Interviewer: What is the target?

Designer: A Bacillaceae protein known as a group-specific protein, possibly just one domain of it. The binder is a nanobody. All structures and binding effects here are computed, and none is measured.

Interviewer: Here is the target: MFDLEALKEMRRQADEISYACMSRQFFRDEKSLKQALDHICRTLGMFTDMEIKKLKGENIPYDPQSYMRGRMSLAYNAVMNSQEDDQYPA

And the starting nanobody: QVQLQESGGGLVQAGSSLRLACAATGSIENIFIMGWYRQAPGKQRGMVAIITRNGNTKYADSVKGRFTISRDNAKNTVYLQMNSLKPEDTATYYCHATVLTTLGFGPVAIEYWGQGTQVTVSS

Co-folded model of the target and the binder:
């Protein structure tokens, strides 16, 4: 079961990640972006698997909130704490 | 609605330091980015320094190593420490905030500006 505060923070994290990825103000290395993408896809995978099981009338045998919060936190950190001002493009 | 109030500008000699402050009030919960832009007469407004909610920073090349942006979360205030000031740093400095809100299927950015504070650096 998801609580409201966890949903709000994950929604906020998604918005901030999306904005930062499209903003020219942020420099990020390719490895960090690939890691963030993987975490976001696994978050979406968990959510969609949960919804599929609900539609089939099946029980959910795991803790989707803890998993998704962990993955979103990793994605967030990968985007926000990636390579900064010290990198000089050629 | 977010209101931004700058302070700390002035007239100083080259080589001096100044510290700008920008206090944010209002609906401040969704501020993602705060920072400083500057505009000299006849020039475009340009980014000086920004800081994100998680503390990540970015600087214009012309100020790297001389300016430091920082944030006091308890006061919802962002500071710009400007060291080794040069005449070319002379400009109106504007506080800026980006607020993200969700409309439809993605984030919408709303930008807020302060009224500006003058920094003049004489030779």
């Amino acid at each position: 079961m998801f609580d409201l505060e966890a949903l709000k923070e994950m929604r906020r994290q998604a918005d901030e990640i999306s904005y930062a990825c499209m903003s020219r103000q942020f420099f990020r290395d390719e490895k960090s972006l690939k890691q963030a993408l993987d975490h976001i896809c696994r978050t979406l995978g968990m959510f969609t698997d949960m919804e599929i099981k609900k539609l089939k009338g099946e029980n959910i045998p795991y803790d989707p909130q803890s998993y998704m919060r962990g993955r979103m936190s990793l994605a967030y950190n990968a985007v926000m704490n990636s390579q900064e001002d010290d990198q000089y493009p050629a | 609605q977010v209101q931004l109030q700058e302070s700390g500008g002035g007239l100083v000699q080259a080589g001096s330091s100044l510290r700008l402050a920008c206090a944010a009030t209002g609906s401040i919960e969704n501020i993602f980015i705060m920072g400083w832009y500057r505009q000299a007469p006849g020039k475009q407004r340009g980014m000086v320094a920004i800081i994100t909610r998680n503390g990540n920073t970015k600087y214009a090349d012309s100020v790297k190593g001389r300016f430091t942006i920082s944030r006091d979360n308890a006061k919802n205030t962002v500071y710009l420490q400007m060291n080794s000031l040069k005449p070319e740093d002379t400009a109106t400095y504007y506080c800026h905030a980006t607020v993200l809100t969700t409309l439809g299927f993605g984030p919408v950015a709303i930008e807020y500006w302060g009224q500006g504070t003058q920094v003049t650096v004489s030779s």

Numbering each chain sequentially, where is the site?

Designer: Mostly on helices. The target offers charged Glu9, Arg12, Asp15 and Glu16, a greasier patch of Tyr19, Phe26, Tyr76 and Met80, and Gln25 in a loop. All three of the nanobody's binding loops, its CDRs, make contact.

Interviewer: Do the nanobody mutations I31N and N54D tend to improve or spoil binding?

Designer: They spoil predicted binding badly. Binder Ile31 grazes target Arg12, and binder Asn54 rests against target Tyr76. The variant has no reliable pose, so I can only suspect that an added negative charge is unwelcome near target Glu16.

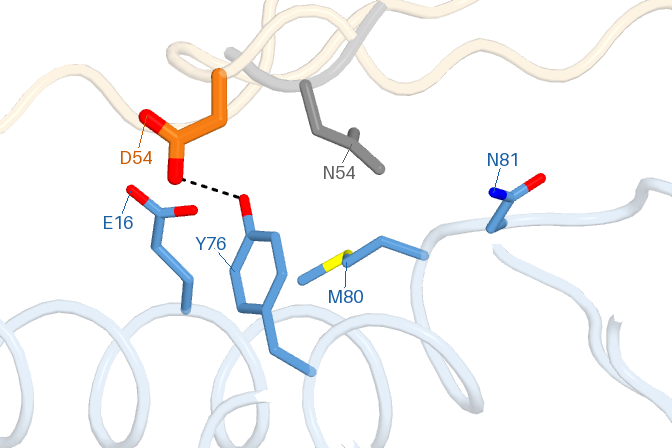
N54D near target Glu16, Tyr76, Met80 and Asn81, with the old side chain gray, the new one orange and target residues blue. The close-ups each come from a single predicted structure, whose polar contacts are dashed; a bond that most other predictions lack is treated as absent in the text.

Interviewer: Would I31Q with R53Q help or hurt?

Designer: Hurt, severely, in the prediction. Again the pose is uncertain. Binder Arg53 forms salt bridges with target Glu9 and Glu16, which neutral glutamine cannot, though replacing Ile31 may contribute too.

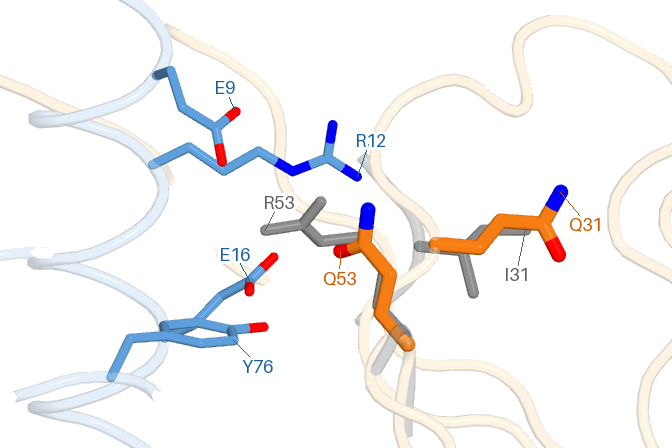
R53Q and I31Q laid onto the earlier pose, with target Glu9, Arg12, Glu16 and Tyr76.

Interviewer: Give me a call on T102H with V108L: keep, cut or indifferent?

Designer: Keep; predicted binding improves, making this the working design. Binder Thr102 hydrogen-bonds to target Asp15. Histidine preserves that bond and lays its ring against target Arg11 and Asp15. Binder position 108 makes no lasting contact either way, so histidine is the likelier cause.

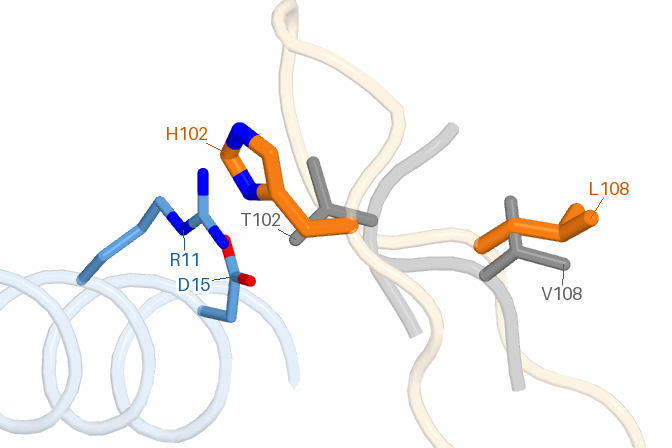
T102H and V108L, with target Arg11 and Asp15.

Interviewer: Say whether T52S with H102T hurts or helps.

Designer: It hurts predicted binding, and leaves no trustworthy pose. The binder gives up the histidine ring, while serine lacks the methyl group that may help Thr52 sit against target Phe26.

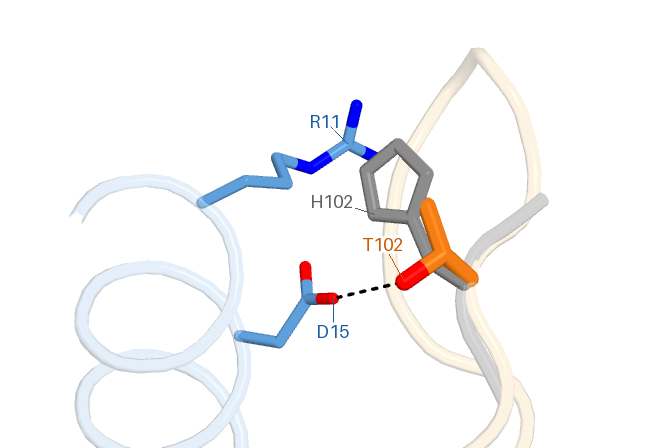
H102T beside target Arg11 and Asp15.

Interviewer: Do N30Y and T52I tend to improve things or spoil them?

Designer: They improve predicted binding and join the working design. Binder Asn30 only brushes target Arg12, whereas tyrosine lies against it. Binder Ile52 meets target Phe26 as threonine does, but is more hydrophobic. Together these apparently outweigh lost contacts elsewhere with target Tyr19, Gln25 and Met80.

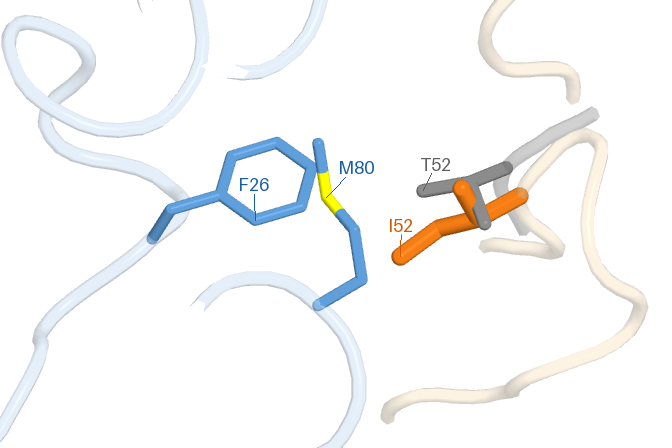
T52I beside target Phe26 and Met80.

Interviewer: Would I33L, N56V and Y59R help or hurt?

Designer: Help, by the prediction, so all three carry forward. Binder Val56 trades asparagine's hydrogen bonds to target Met80 and Asn81 for packing on both, plus Gln83 and Glu84. Binder Arg59 makes a salt bridge and a backbone hydrogen bond with target Asp85, where tyrosine has no steady partner. Binder Leu33 stays against target Phe26, and Ile52 now also reaches target Met80 and Gln83.

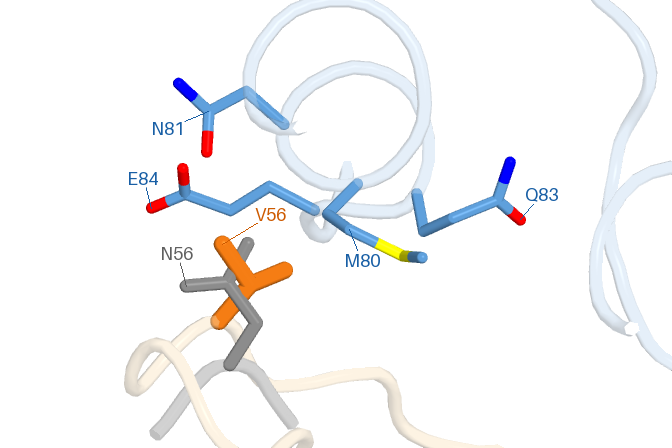
N56V among target Met80, Asn81, Gln83 and Glu84.

Interviewer: Keep or cut Y30T with F32W?

Designer: Cut; modelled binding worsens. Binder Thr30 hardly reaches target Arg12. Binder Trp32 retains phenylalanine's contacts with target Glu16, Tyr19, Phe26 and Met80 and adds Ala20, but binder Thr98 and Glu111 lose target Tyr19. The larger ring may disturb its neighbours.

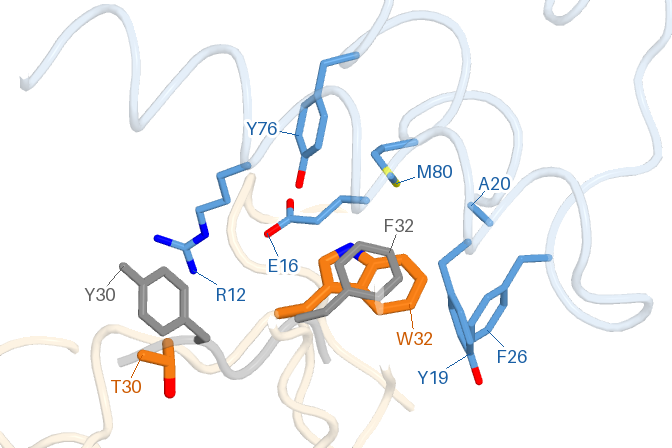
F32W and Y30T, with target Arg12, Glu16, Tyr19, Ala20, Phe26 and Met80.

Interviewer: Say whether I52V with T98G helps or hurts.

Designer: It hurts predicted binding. Binder Val52, one carbon shorter, holds target Phe26 but loses Met80 and Gln83. Binder Gly98 has no side chain to replace threonine's against target Tyr19. Both mutations thin the packing.

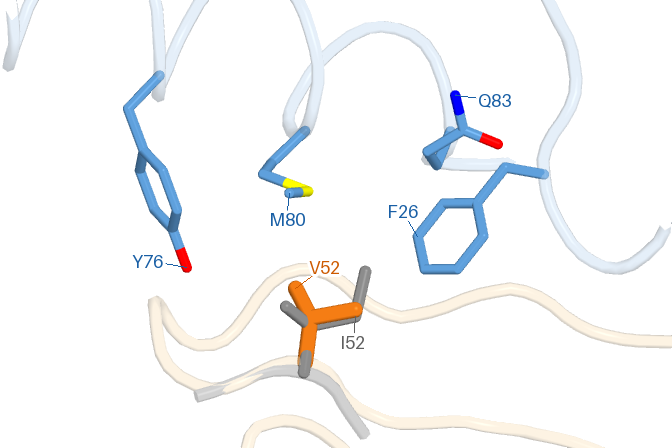
I52V with target Phe26, Tyr76, Met80 and Gln83.

Interviewer: Do R53S and E111S tend to improve or spoil binding?

Designer: They are predicted to spoil it. Binder Ser53 forfeits the salt bridges to target Glu9 and Glu16, and Ser111 drops glutamate's hydrogen bond to target Tyr19. Arginine at 53 seems worth having despite the like charge of nearby target Arg12.

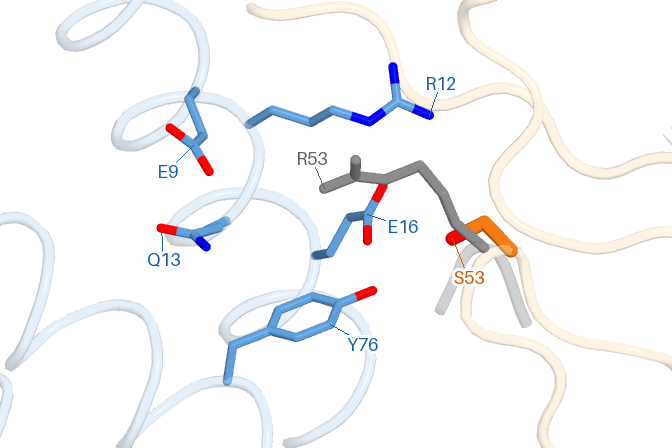
R53S near target Glu9, Arg12, Glu16 and Tyr76.

Interviewer: Would Y30D with R59Y help or hurt?

Designer: Hurt, in the model. Binder Asp30 might be expected to pair with target Arg12, but makes no stable contact, and binder Glu29 and Ile31 lose their backbone hydrogen bonds to that arginine. Meanwhile, binder Tyr59 lets go of target Asp85.

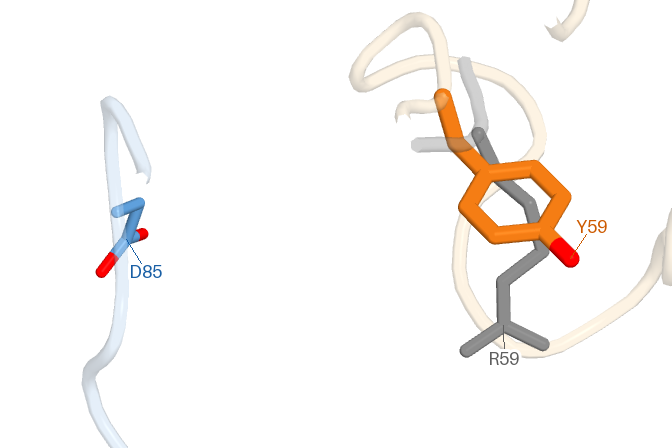
R59Y beside target Asp85.

Interviewer: Your call on F32S with T57S?

Designer: Cut; predicted binding falls sharply. Binder Ser57 keeps threonine's backbone hydrogen bond to target Asp85. Binder Ser32, however, merely grazes target Glu16, abandoning Tyr19, Phe26 and Met80. Removing the ring from that patch is probably the main cost.

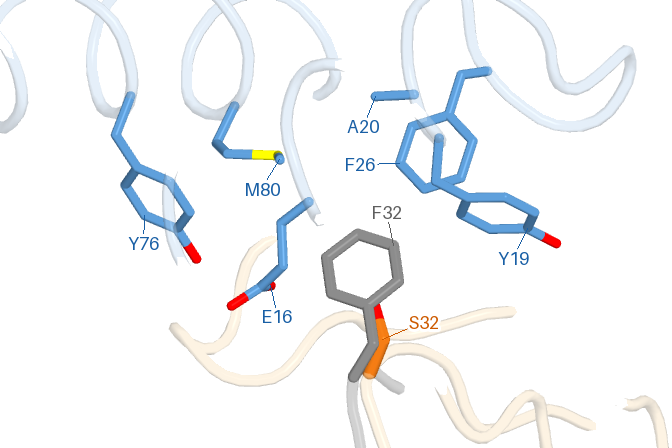
F32S amid target Glu16, Tyr19, Phe26 and Met80.

Interviewer: Say whether a round combining V56N, R59Y and H102T hurts or helps.

Designer: It hurts predicted binding greatly. All three restore starting residues. Binder Asn56 retains only target Asn81 from valine's partners, Tyr59 loses target Asp85, and Thr102 keeps the hydrogen bond to target Asp15 without histidine's packing. I can't apportion the loss.

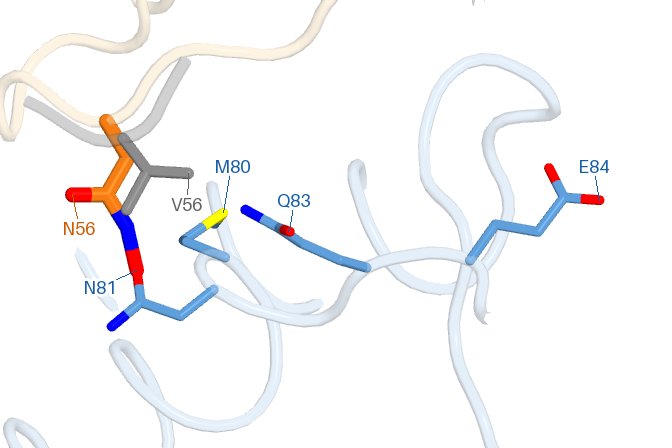
V56N with target Met80, Asn81, Gln83 and Glu84.

Interviewer: Do T57I and P107R tend to improve binding or spoil it?

Designer: They spoil it, as modelled. Binder Arg107 extends proline's contact with target Asp15 to Ser18 and Tyr19, hydrogen-bonding to Ser18. But binder Ile57 loses the backbone bond to target Asp85, and neighbouring Val56 slips off target Gln83 and Glu84. The CDR2 losses may outweigh the CDR3 gains.

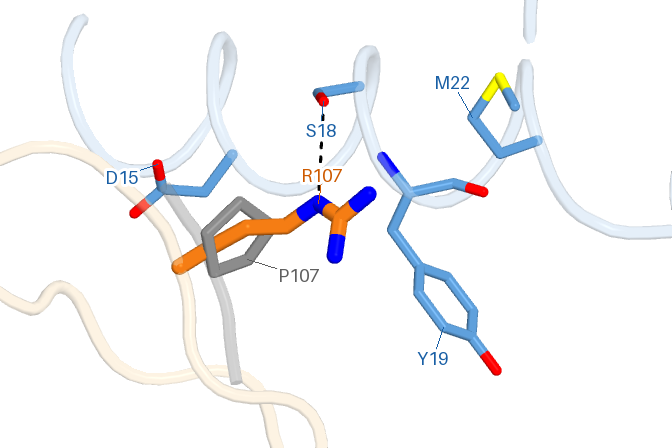
P107R near target Asp15, Ser18 and Tyr19.

Interviewer: Would I52V with T98Q help or hurt?

Designer: Hurt, by a wide predicted margin. Binder Val52 again loses target Met80 and Gln83. Binder Gln98 keeps threonine's packing on target Tyr19 and adds hydrogen bonds to it and Gln25, while binder Asn54 and Glu111 lose theirs to target Asn81 and Tyr19. The contacts don't explain so large a drop.

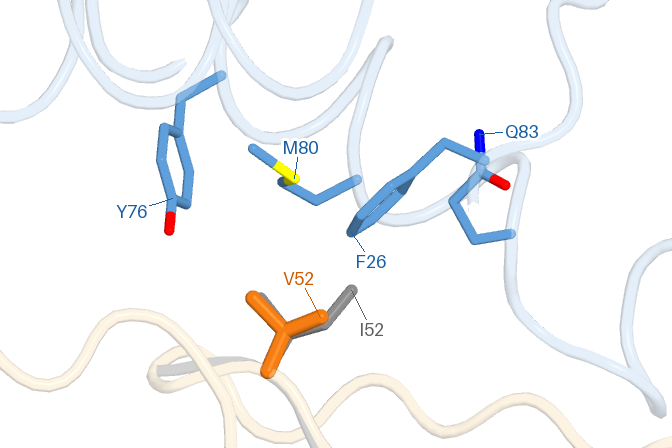
I52V beside target Phe26, Met80 and Gln83.

Interviewer: Keep or cut L33V with L100V?

Designer: Keep; predicted binding improves, and this becomes the working design. Binder Val100 adds target Asp15 to leucine's contacts with Glu16 and Tyr19, and binder Pro107 gains target Ser18. Yet binder Val33 largely withdraws from target Phe26, and hydrogen bonds to target Gln25 and Tyr19 disappear elsewhere. Smaller side chains may let the loops settle better, though the contacts leave that unclear.

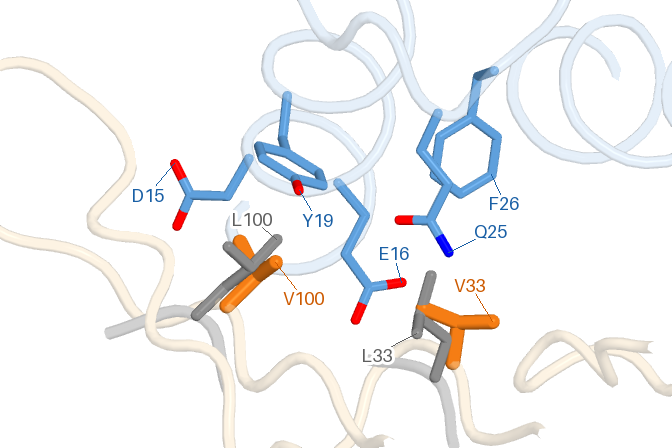
L100V and L33V, with target Asp15, Glu16, Tyr19, Gln25 and Phe26.

Interviewer: Say whether F32Q, V33M and R59H help or hurt.

Designer: They hurt predicted binding heavily, and no dependable pose emerges. The binder loses both the Phe32 ring and Arg59's salt bridge to target Asp85, plausibly enough to unseat it. What methionine does in place of the lightly engaged Val33 is unknown.

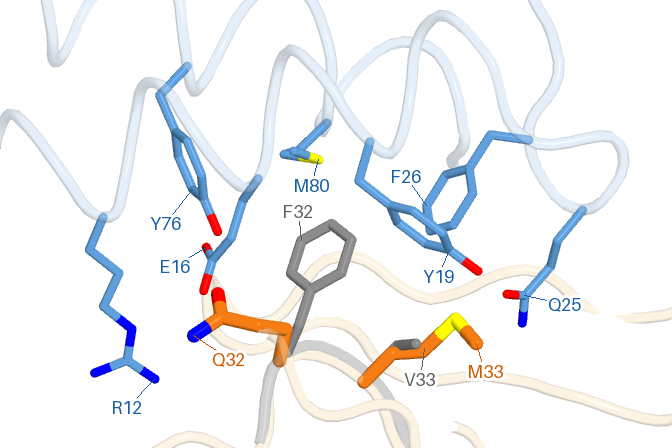
F32Q and V33M laid onto the earlier pose, with target Glu16, Tyr19, Gln25, Phe26 and Met80.

Interviewer: Do F32N, R53E and R59I tend to improve or spoil binding?

Designer: They spoil it badly in the prediction, and the nanobody docks differently. Binder Asn32 leaves the hydrophobic patch for target Tyr62 and Asp63. Binder Glu53, whose charge would repel target Glu9 and Glu16, just brushes target Ser66 and Tyr67. Binder Ile59 finds nothing to replace target Asp85.

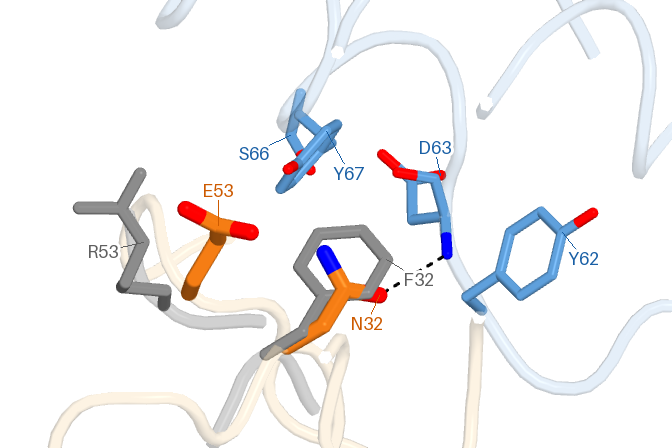
F32N and R53E, with the old binder laid onto the new pose near target Tyr62, Asp63, Ser66 and Tyr67.

Interviewer: Which design comes out best overall?

Designer: The one carrying N30Y, I33V, T52I, N56V, Y59R, L100V, T102H and V108L. Its predicted binding is far better than the start's, with moderate confidence in the interface.

Its sequence is: QVQLQESGGGLVQAGSSLRLACAATGSIEYIFVMGWYRQAPGKQRGMVAIIIRNGVTKRADSVKGRFTISRDNAKNTVYLQMNSLKPEDTATYYCHATVVTHLGFGPLAIEYWGQGTQVTVSS

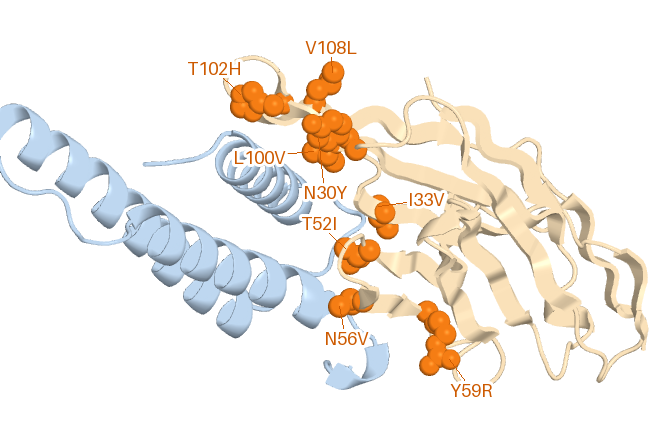
The final complex, target pale blue and binder pale orange, with side chains that differ from the start as orange spheres.

Interviewer: So what does this target want from a binder?

Designer: Mutations come in groups, so individual roles are inferred. The predictions favor a hydrophobic centre: binder Phe32 against target Tyr19, Phe26 and Met80, with Ile52 and Val56 extending the packing toward target Gln83. Around it, they favor arginines at binder 53 and 59, facing target Glu9, Glu16 and Asp85, and rings at binder 30 and 102, against target Arg12 and Arg11. Compact Thr98 and Val100 suit target Tyr19.

They disfavor polar residues or tryptophan at binder 32, shortening Ile52, removing either arginine, and disturbing the backbone bond from binder Thr57 to target Asp85. Extra hydrogen bonds do not guarantee better predicted binding when that packing is lost.